Interviewer: The target is an SMI1/KNR4 family protein from Streptomyces, with this sequence: MIDPVSVDLAQFLTSWYGPPDASSSRLSGPHAWLPEPLKDWHELSSQWTRPLMTLRRMRAPKEITIEDGKAIFMTDAGDEVWAFDPGSPTDVYEGQLYEEWGKCAESLPEFLTHNALNEAAHNATSRRVCDEVKEELLSEILAPMTEVSFRGWRVPRAGHRVFMGDSLIADVGPALQDHAPWGLKSGYVQIQIGSKEPAAMTYLDKISNLDWLKSGRIE

The starting minibinder is: KIYDVEVYLEDGLFIIDISYEDEQIGKFFIEIDEDDIEDDDELERLVDRFIRQDWPNMRLKFRFIR

Predicted complex (target, then binder):
């Protein structure tokens, strides 16, 4: 397994997105109160002009304020929000707007690494999705990859796992039933695989009983 | 919020364009043989499931552009 703390984000982002093409924005005085891992992320990520995130949106440092003892630093389109507690700033909390907070198992540095990898898979030029994979096929599909030992998010659902290989990132989670209200399908998983190189995924075509949905991000 | 999802065919690919008011949330393609899609209800189900994989709580309004 890969230890999340061993992931060098600067090296990963350079490898996945190419070399930095903008100057780092140093966070100073007014933002000194922000947690160091979050400041490090903003200073690092500002070095790319292309978007590094499409599923979720980091709040700009000047937009992060303390409300009811929490400071929201990230949101998504489904009204999910993530916050830190200024009194314990490495603790991450998750909630939907107007709902109670739940504490995440991951600390802020691990959470930020997890988010960067998940977003990178989604921002890959090539993606493959299989909504229903029998659990017995996992080892063959994941053979060129190693799991990152994240403690886990609840986003999009509990039970998601991240795997990394050469030019490959996979997200494995619970499979959904094929009809609303989208309950879980026992004995199956959902797999998303992103790659910079479509050729890295051709081994998947040799695995029988799988229906890959080839997809990708345009903007 | 209710997000707008426009689905259309371009160069043999189904394009999924997700927006809210004037803000584009994301634009994606999927490779599905259009001959394997029997009607708009089946396409909606596949696209809805595709989006729900990443945003389980997003509320959607579909528009299929011919």
């Amino acid at each position: 397994m890969i230890d999340p703390v061993s992931v060098d984000l600067a090296q990963f982002l350079t490898s996945w997105y190419g070399p930095p093409d903008a100057s780092s924005s140093r966070l100073s005085g007014p933002h000194a109160w922000l947690p160091e891992p979050l400041k490090d992320w903003h200073e690092l990520s500002s070095q790319w002009t292309r978007p590094l995130m499409t599923l979720r949106r980091m709040r700009a440092p000047k937009e992060i304020t303390i409300e009811d003892g929490k400071a929201i630093f990230m949101t998504d389109a489904g009204d999910e929000v993530w916050a830190f507690d200024p009194g314990s700033p490495t603790d991450v909390y998750e909630g939907q707007l107007y709902e109670e907070w739940g504490k995440c198992a991951e600390s802020l540095p691990e959470f930020l690494t997890h988010n960067a990898l998940n977003e990178a898979a989604h921002n890959a030029t090539s993606r493959r999705v299989c909504d229903e994979v029998k659990e017995e096929l996992l080892s063959e599909i994941l053979a060129p990859m190693t799991e990152v030992s994240f403690r886990g998010w609840r986003v999009p659902r509990a039970g998601h796992r991240v795997f990394m290989g050469d030019s490959l990132i996979a997200d494995v989670g619970p499979a959904l039933q094929d009809h609303a209200p989208w309950g879980l399908k026992s004995g199956y998983v959902q797999i998303q695989i992103g790659s910079k190189e479509p050729a890295a995924m051709t081994y998947l075509d040799k695995i029988s009983n799988l229906d890959w949905l080839k997809s990708g991000r345009i903007e | 919020k209710i997000y707008d999802v426009e689905v259309y065919l371009e160069d043999g690919l189904f394009i999924i364009d997700i927006s809210y008011e004037d803000e584009q949330i994301g634009k994606f393609f999927i490779e599905i043989d259009e001959d394997d899609i029997e009607d708009d209800d089946e396409l909606e189900r596949l696209v809805d499931r595709f989006i729900r994989q990443d945003w389980p709580n997003m509320r959607l309004k579909f528009r299929f552009i011919r």

Every structure and binding effect discussed here is computed rather than measured.

Is the effect of the binder mutation E23D on affinity positive, negative, or null?

Designer: Null, by prediction. Position 23, on the binder's third strand, makes no lasting target contact as either glutamate or the shorter aspartate. The starting sequence remains the working design.

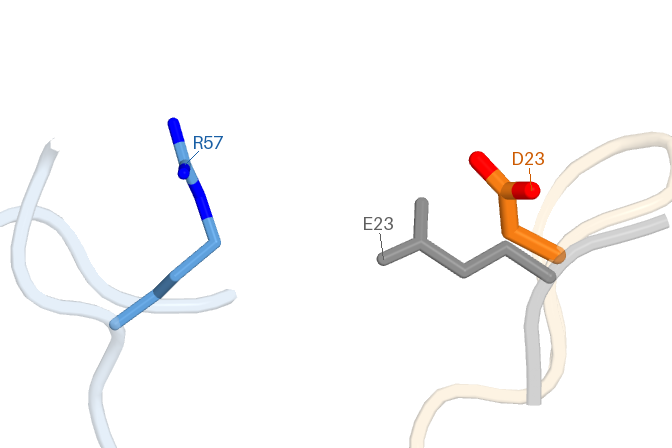
E23D is shown with the old side chain in gray, the new one in orange and target R57 in blue. Each close-up shows one of several predicted models, with close polar atoms joined by dashes; the discussion ignores those that don't recur across predictions.

Interviewer: Does F29M leave affinity intact?

Designer: Yes, predicted affinity is about the same. Binder F29, also on strand 3, lies against target S215, G216 and I218. Methionine gives up S215 but keeps the others, including the backbone hydrogen bond to G216, so a flexible hydrophobic chain seems an adequate substitute. We keep F29.

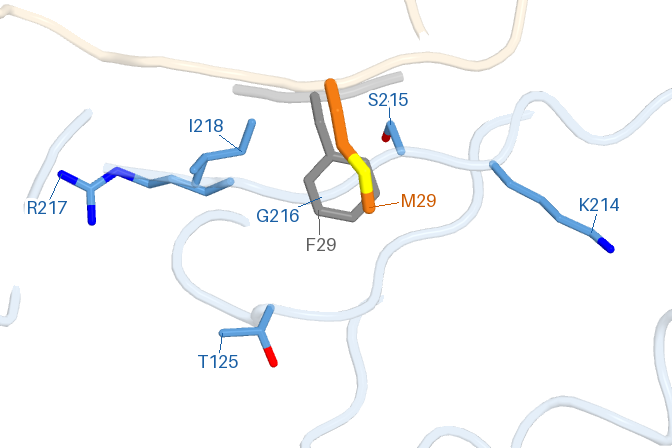
F29M is shown with target T125 and K214 through I218.

Interviewer: How would you classify binding with F29W and E31D together: increased, decreased, or unchanged?

Designer: Increased, in the model. Tryptophan keeps phenylalanine's contacts and also reaches target K214. In the adjoining binder loop, D31 touches K214 and bonds to its backbone just as glutamate does. The broader ring is a plausible cause, but this round doesn't separate the mutations. Both enter the working design.

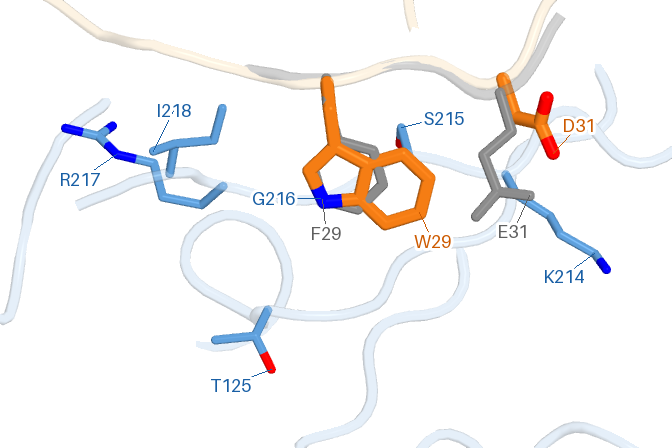
F29W and E31D are shown with target T125 and K214 through I218.

Interviewer: Does binding get worse or better with I30G?

Designer: Worse, most likely. Binder I30, on strand 3, rests against target S215, whereas glycine only grazes K214 and S215. Binder F50 loses its contact with S215 too. Glycine probably both removes packing and loosens a strand that pairs with the target. I30 stays.

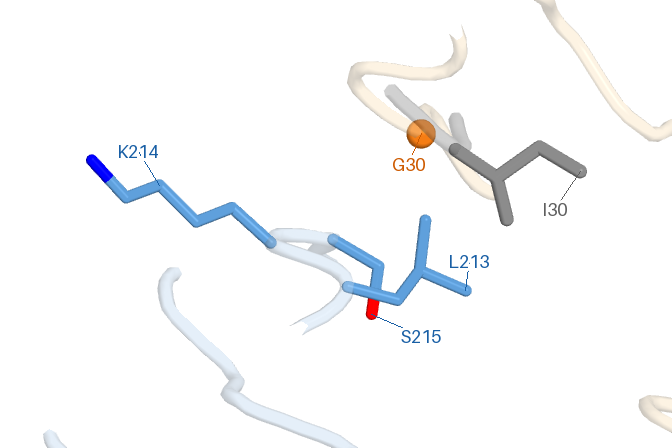
I30G is shown with target L213, K214 and S215.

Interviewer: Tell me whether W29N raises, lowers, or preserves binding.

Designer: It is predicted to lower it. Asparagine still bonds to target G216 and touches I218, but no longer covers K214 and S215. An added hydrogen bond to the G216 backbone apparently cannot replace the ring's broad surface. We keep W29.

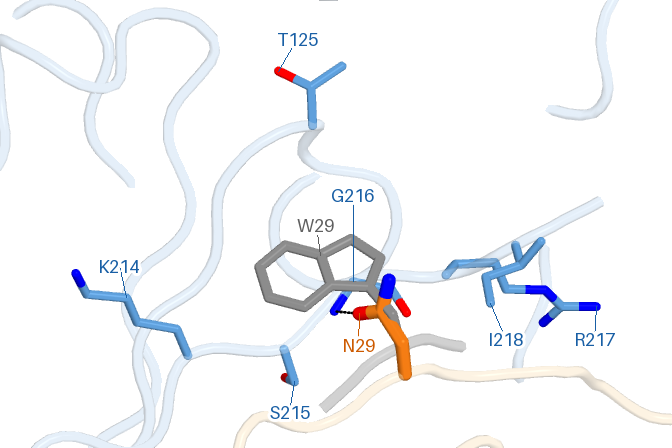
W29N is shown with target T125 and K214 through I218.

Interviewer: Is the combined effect of F50A and M58I positive, negative, or null?

Designer: Null, as computed. On the binder's first helix, alanine gives up F50's packing against target L213 and S215, while loop residue 58 touches target A77 either way. New contacts elsewhere, such as a hydrogen bond from binder R49 to the backbone of target Q177, may compensate. Neither mutation is carried forward.

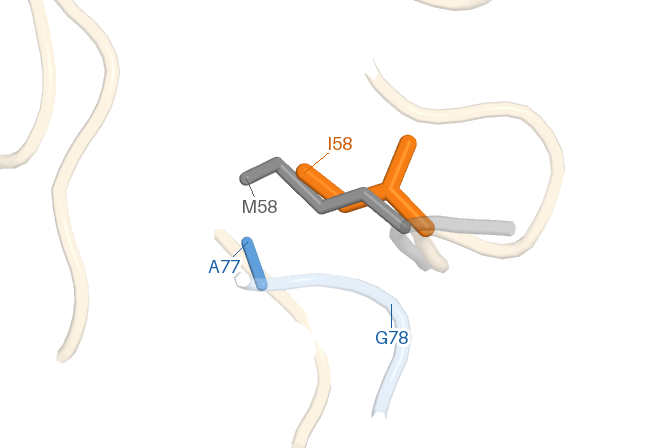
M58I is shown with target A77 and G78.

Interviewer: Does Q53L leave affinity intact?

Designer: No, predicted affinity actually increases. Binder Q53, on the helix, hydrogen-bonds to target D131 and Q190. Leucine loses those bonds, and its backbone bonds to target R157. The contacts don't readily explain the gain, though leucine favors helices and is easier to withdraw from water, which may help. L53 joins the working design.

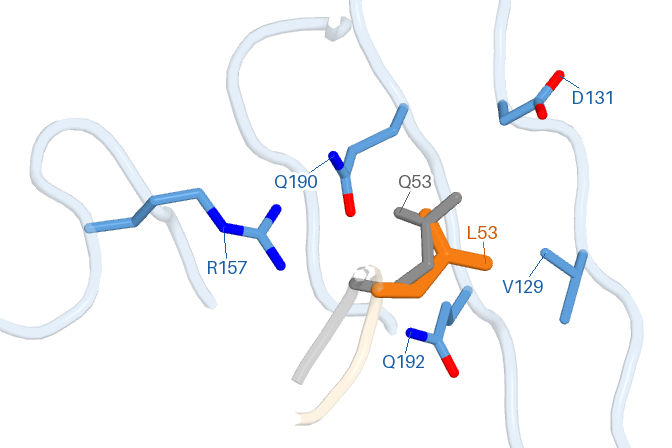
Q53L is shown with target V129, D131, R157, Q190 and Q192.

Interviewer: Would you class binding with G26D as increased, decreased, or unchanged?

Designer: Increased, according to the prediction. This glycine on binder strand 3 hardly reaches target R217. Aspartate forms a salt bridge with it, hydrogen-bonds to target H122 and touches target T54. A negative charge seems well matched to these partners, so D26 is carried forward.

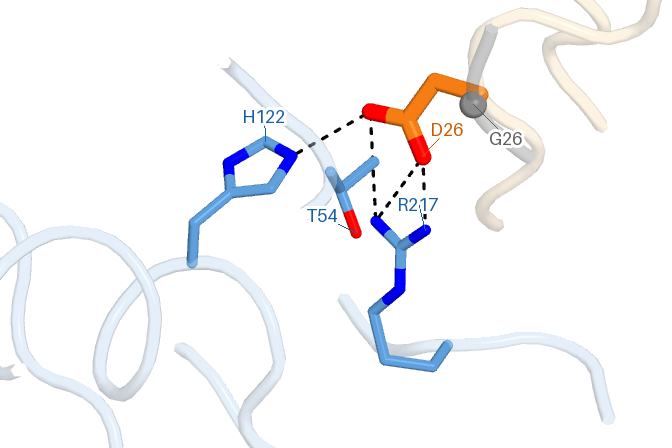
G26D is shown with target T54, H122 and R217.

Interviewer: Is binding worse or better with I30D?

Designer: Far worse, most likely. In the working design, I30 sits against target L213. The variant cannot be placed reliably on the target, so there are no new contacts to interpret. A charge beside that leucine is probably costly, and aspartate generally suits strands poorly. I30 stays.

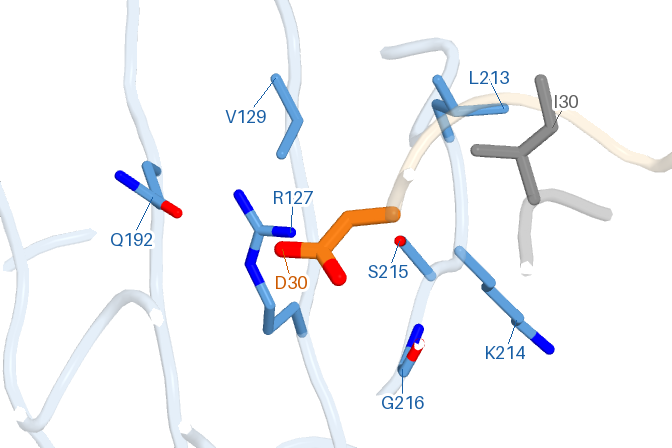
I30D is laid onto the earlier design's pose, with target R127, V129, Q192 and L213 through G216.

Interviewer: Does I15V raise, lower, or preserve binding?

Designer: It preserves it, in the model. From binder strand 2, either side chain touches target I218, so isoleucine's extra carbon appears dispensable. The working design is unchanged.

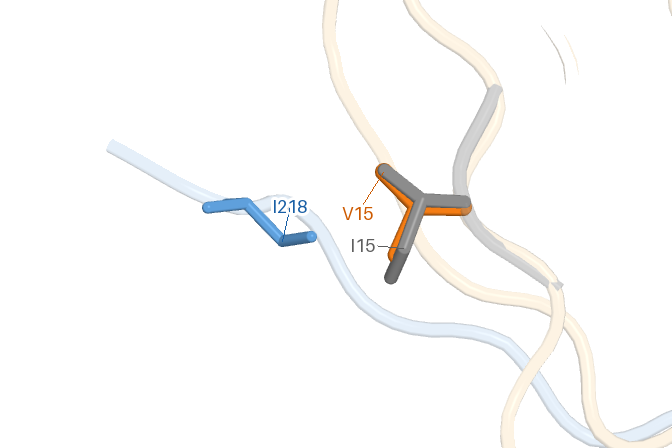
I15V is shown with target I218.

Interviewer: Is the effect of D54W positive, negative, or null?

Designer: The predicted effect is null. Binder D54, on the helix, touches target L55, hydrogen-bonds to H122 and forms a salt bridge with R127. Tryptophan lies against all of these and target Q192, bonding to H122 and Q192. The added surface may offset the lost charge pairing. We keep D54.

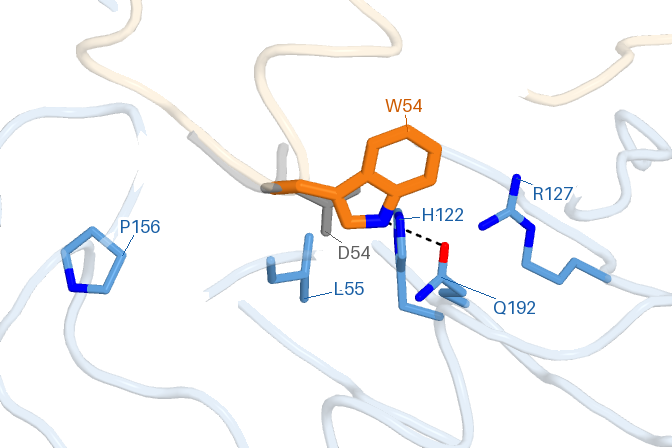
D54W is shown with target L55, H122, R127, P156 and Q192.

Interviewer: Do F28Y, I30T and R52K together leave affinity intact?

Designer: No, it is expected to increase. On binder strand 3, F28 only skims target S215 through I218, while tyrosine settles against target R127. T30 has less contact with target L213 than isoleucine does, but retains the beta-branched shape that suits strands. On the helix, K52 keeps the backbone bond to target R157 and loses contact with target W182. No single mutation can take the credit, and all three enter the working design.

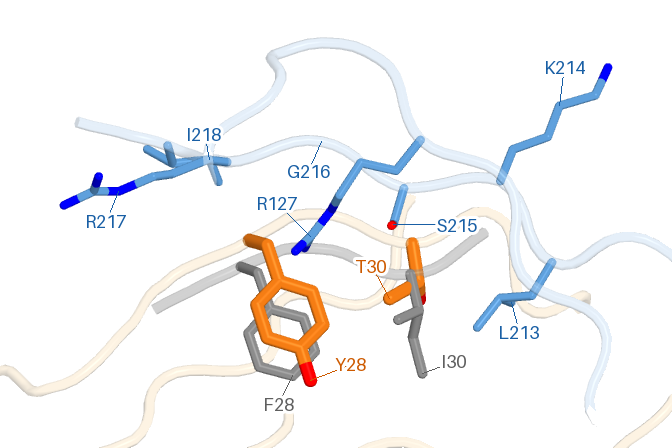
F28Y and I30T are shown with target R127 and L213 through I218.

Interviewer: Classify binding with R49A, L53A and N57H: increased, decreased, or unchanged?

Designer: Decreased, as modelled. Alanine at binder helix position 49 loses arginine's salt bridge to target D131 and its hydrogen bonds to the backbone of target L176 and Q177. Binder L53, which by now rests against target D131 and Q190, becomes an alanine with little contact. In the binder loop, H57 keeps asparagine's bond to target E80 and touches target Q96 instead of G78. The trimmed helix side chains are plausible causes, but neither is isolated. None of these mutations is kept.

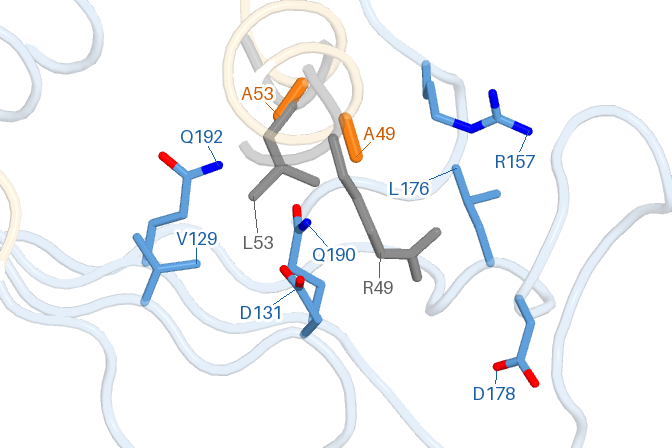
R49A and L53A are shown with target D131, R157, L176, D178 and Q190.

Interviewer: Does binding get worse or better with W29R and D31E?

Designer: Worse, the prediction says. Binder R29 keeps the backbone pairing with target G216, but of tryptophan's packing partners it retains only I218. Binder E31 still pairs with target K214, but lacks aspartate's additional bond to that backbone. Binder K27 also loses its backbone bond to target I218. The strand pairing seems to suffer, though either mutation could be responsible. We keep W29 and D31.

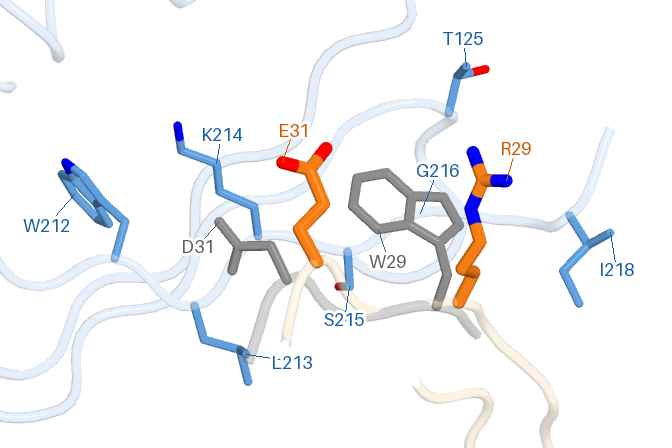
W29R and D31E are shown with target T125, W212 through G216, and I218.

Interviewer: Does F50M raise, lower, or preserve binding?

Designer: It is predicted to preserve it. Binder F50 now contacts target V129, D131 and L213, and methionine retains only L213. Together with the round containing F50A, this suggests the ring is not essential. F50 stays.

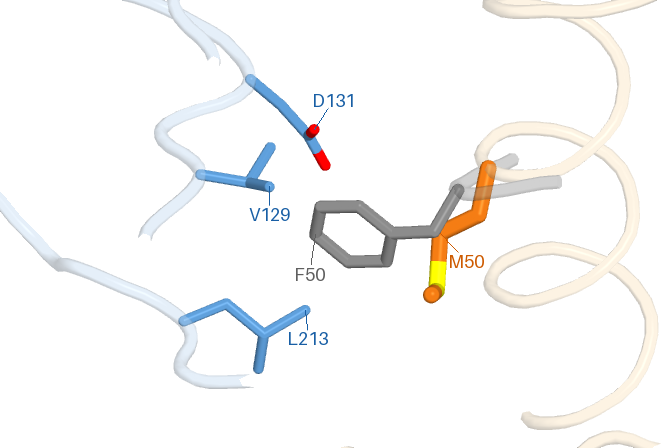
F50M is shown with target V129, D131 and L213.

Interviewer: Which design ranks best overall?

Designer: The one carrying G26D, F28Y, F29W, I30T, E31D, R52K and Q53L. Its predicted binding is far better than the start's, and its interface is modelled with confidence. Its sequence is: KIYDVEVYLEDGLFIIDISYEDEQIDKYWTDIDEDDIEDDDELERLVDRFIKLDWPNMRLKFRFIR

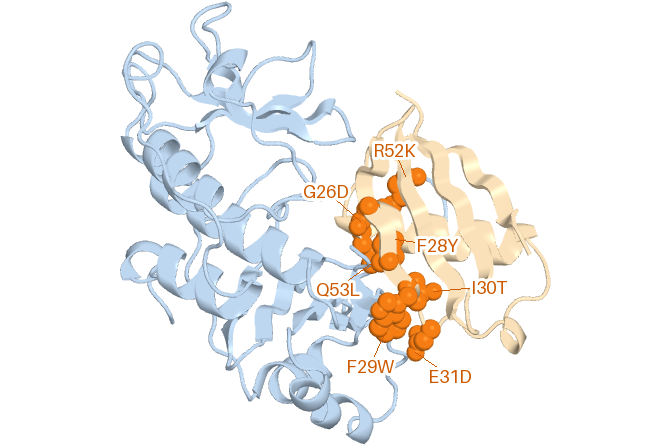
The whole final complex is shown with the target in pale blue, the binder in pale orange and side chains that differ from the start as orange spheres.

Interviewer: What does this target want from a binder?

Designer: The predictions favor backbone pairing of binder positions 27, 29 and 31 with target I218, G216 and K214. Around that pairing, they favor aspartate at 26, near target H122 and R217, and a large hydrophobic side chain at 29, with tryptophan ranking best alongside D31. Position 30 appears to want an uncharged, beta-branched residue. T30, Y28 and K52 are supported only as a group.

On the binder helix, they favor leucine at 53 and probably arginine at 49, facing target D131. Binder W55 through M58 extend the interface, reaching target L55, A77, E80 and P156, though no round isolates their contribution. Binder positions 15, 23, 50 and 54 tolerate the substitutions tried.

The predictions argue against glycine and especially aspartate at binder position 30, asparagine at 29, W29R combined with D31E, and alanines at 49 and 53 combined with N57H.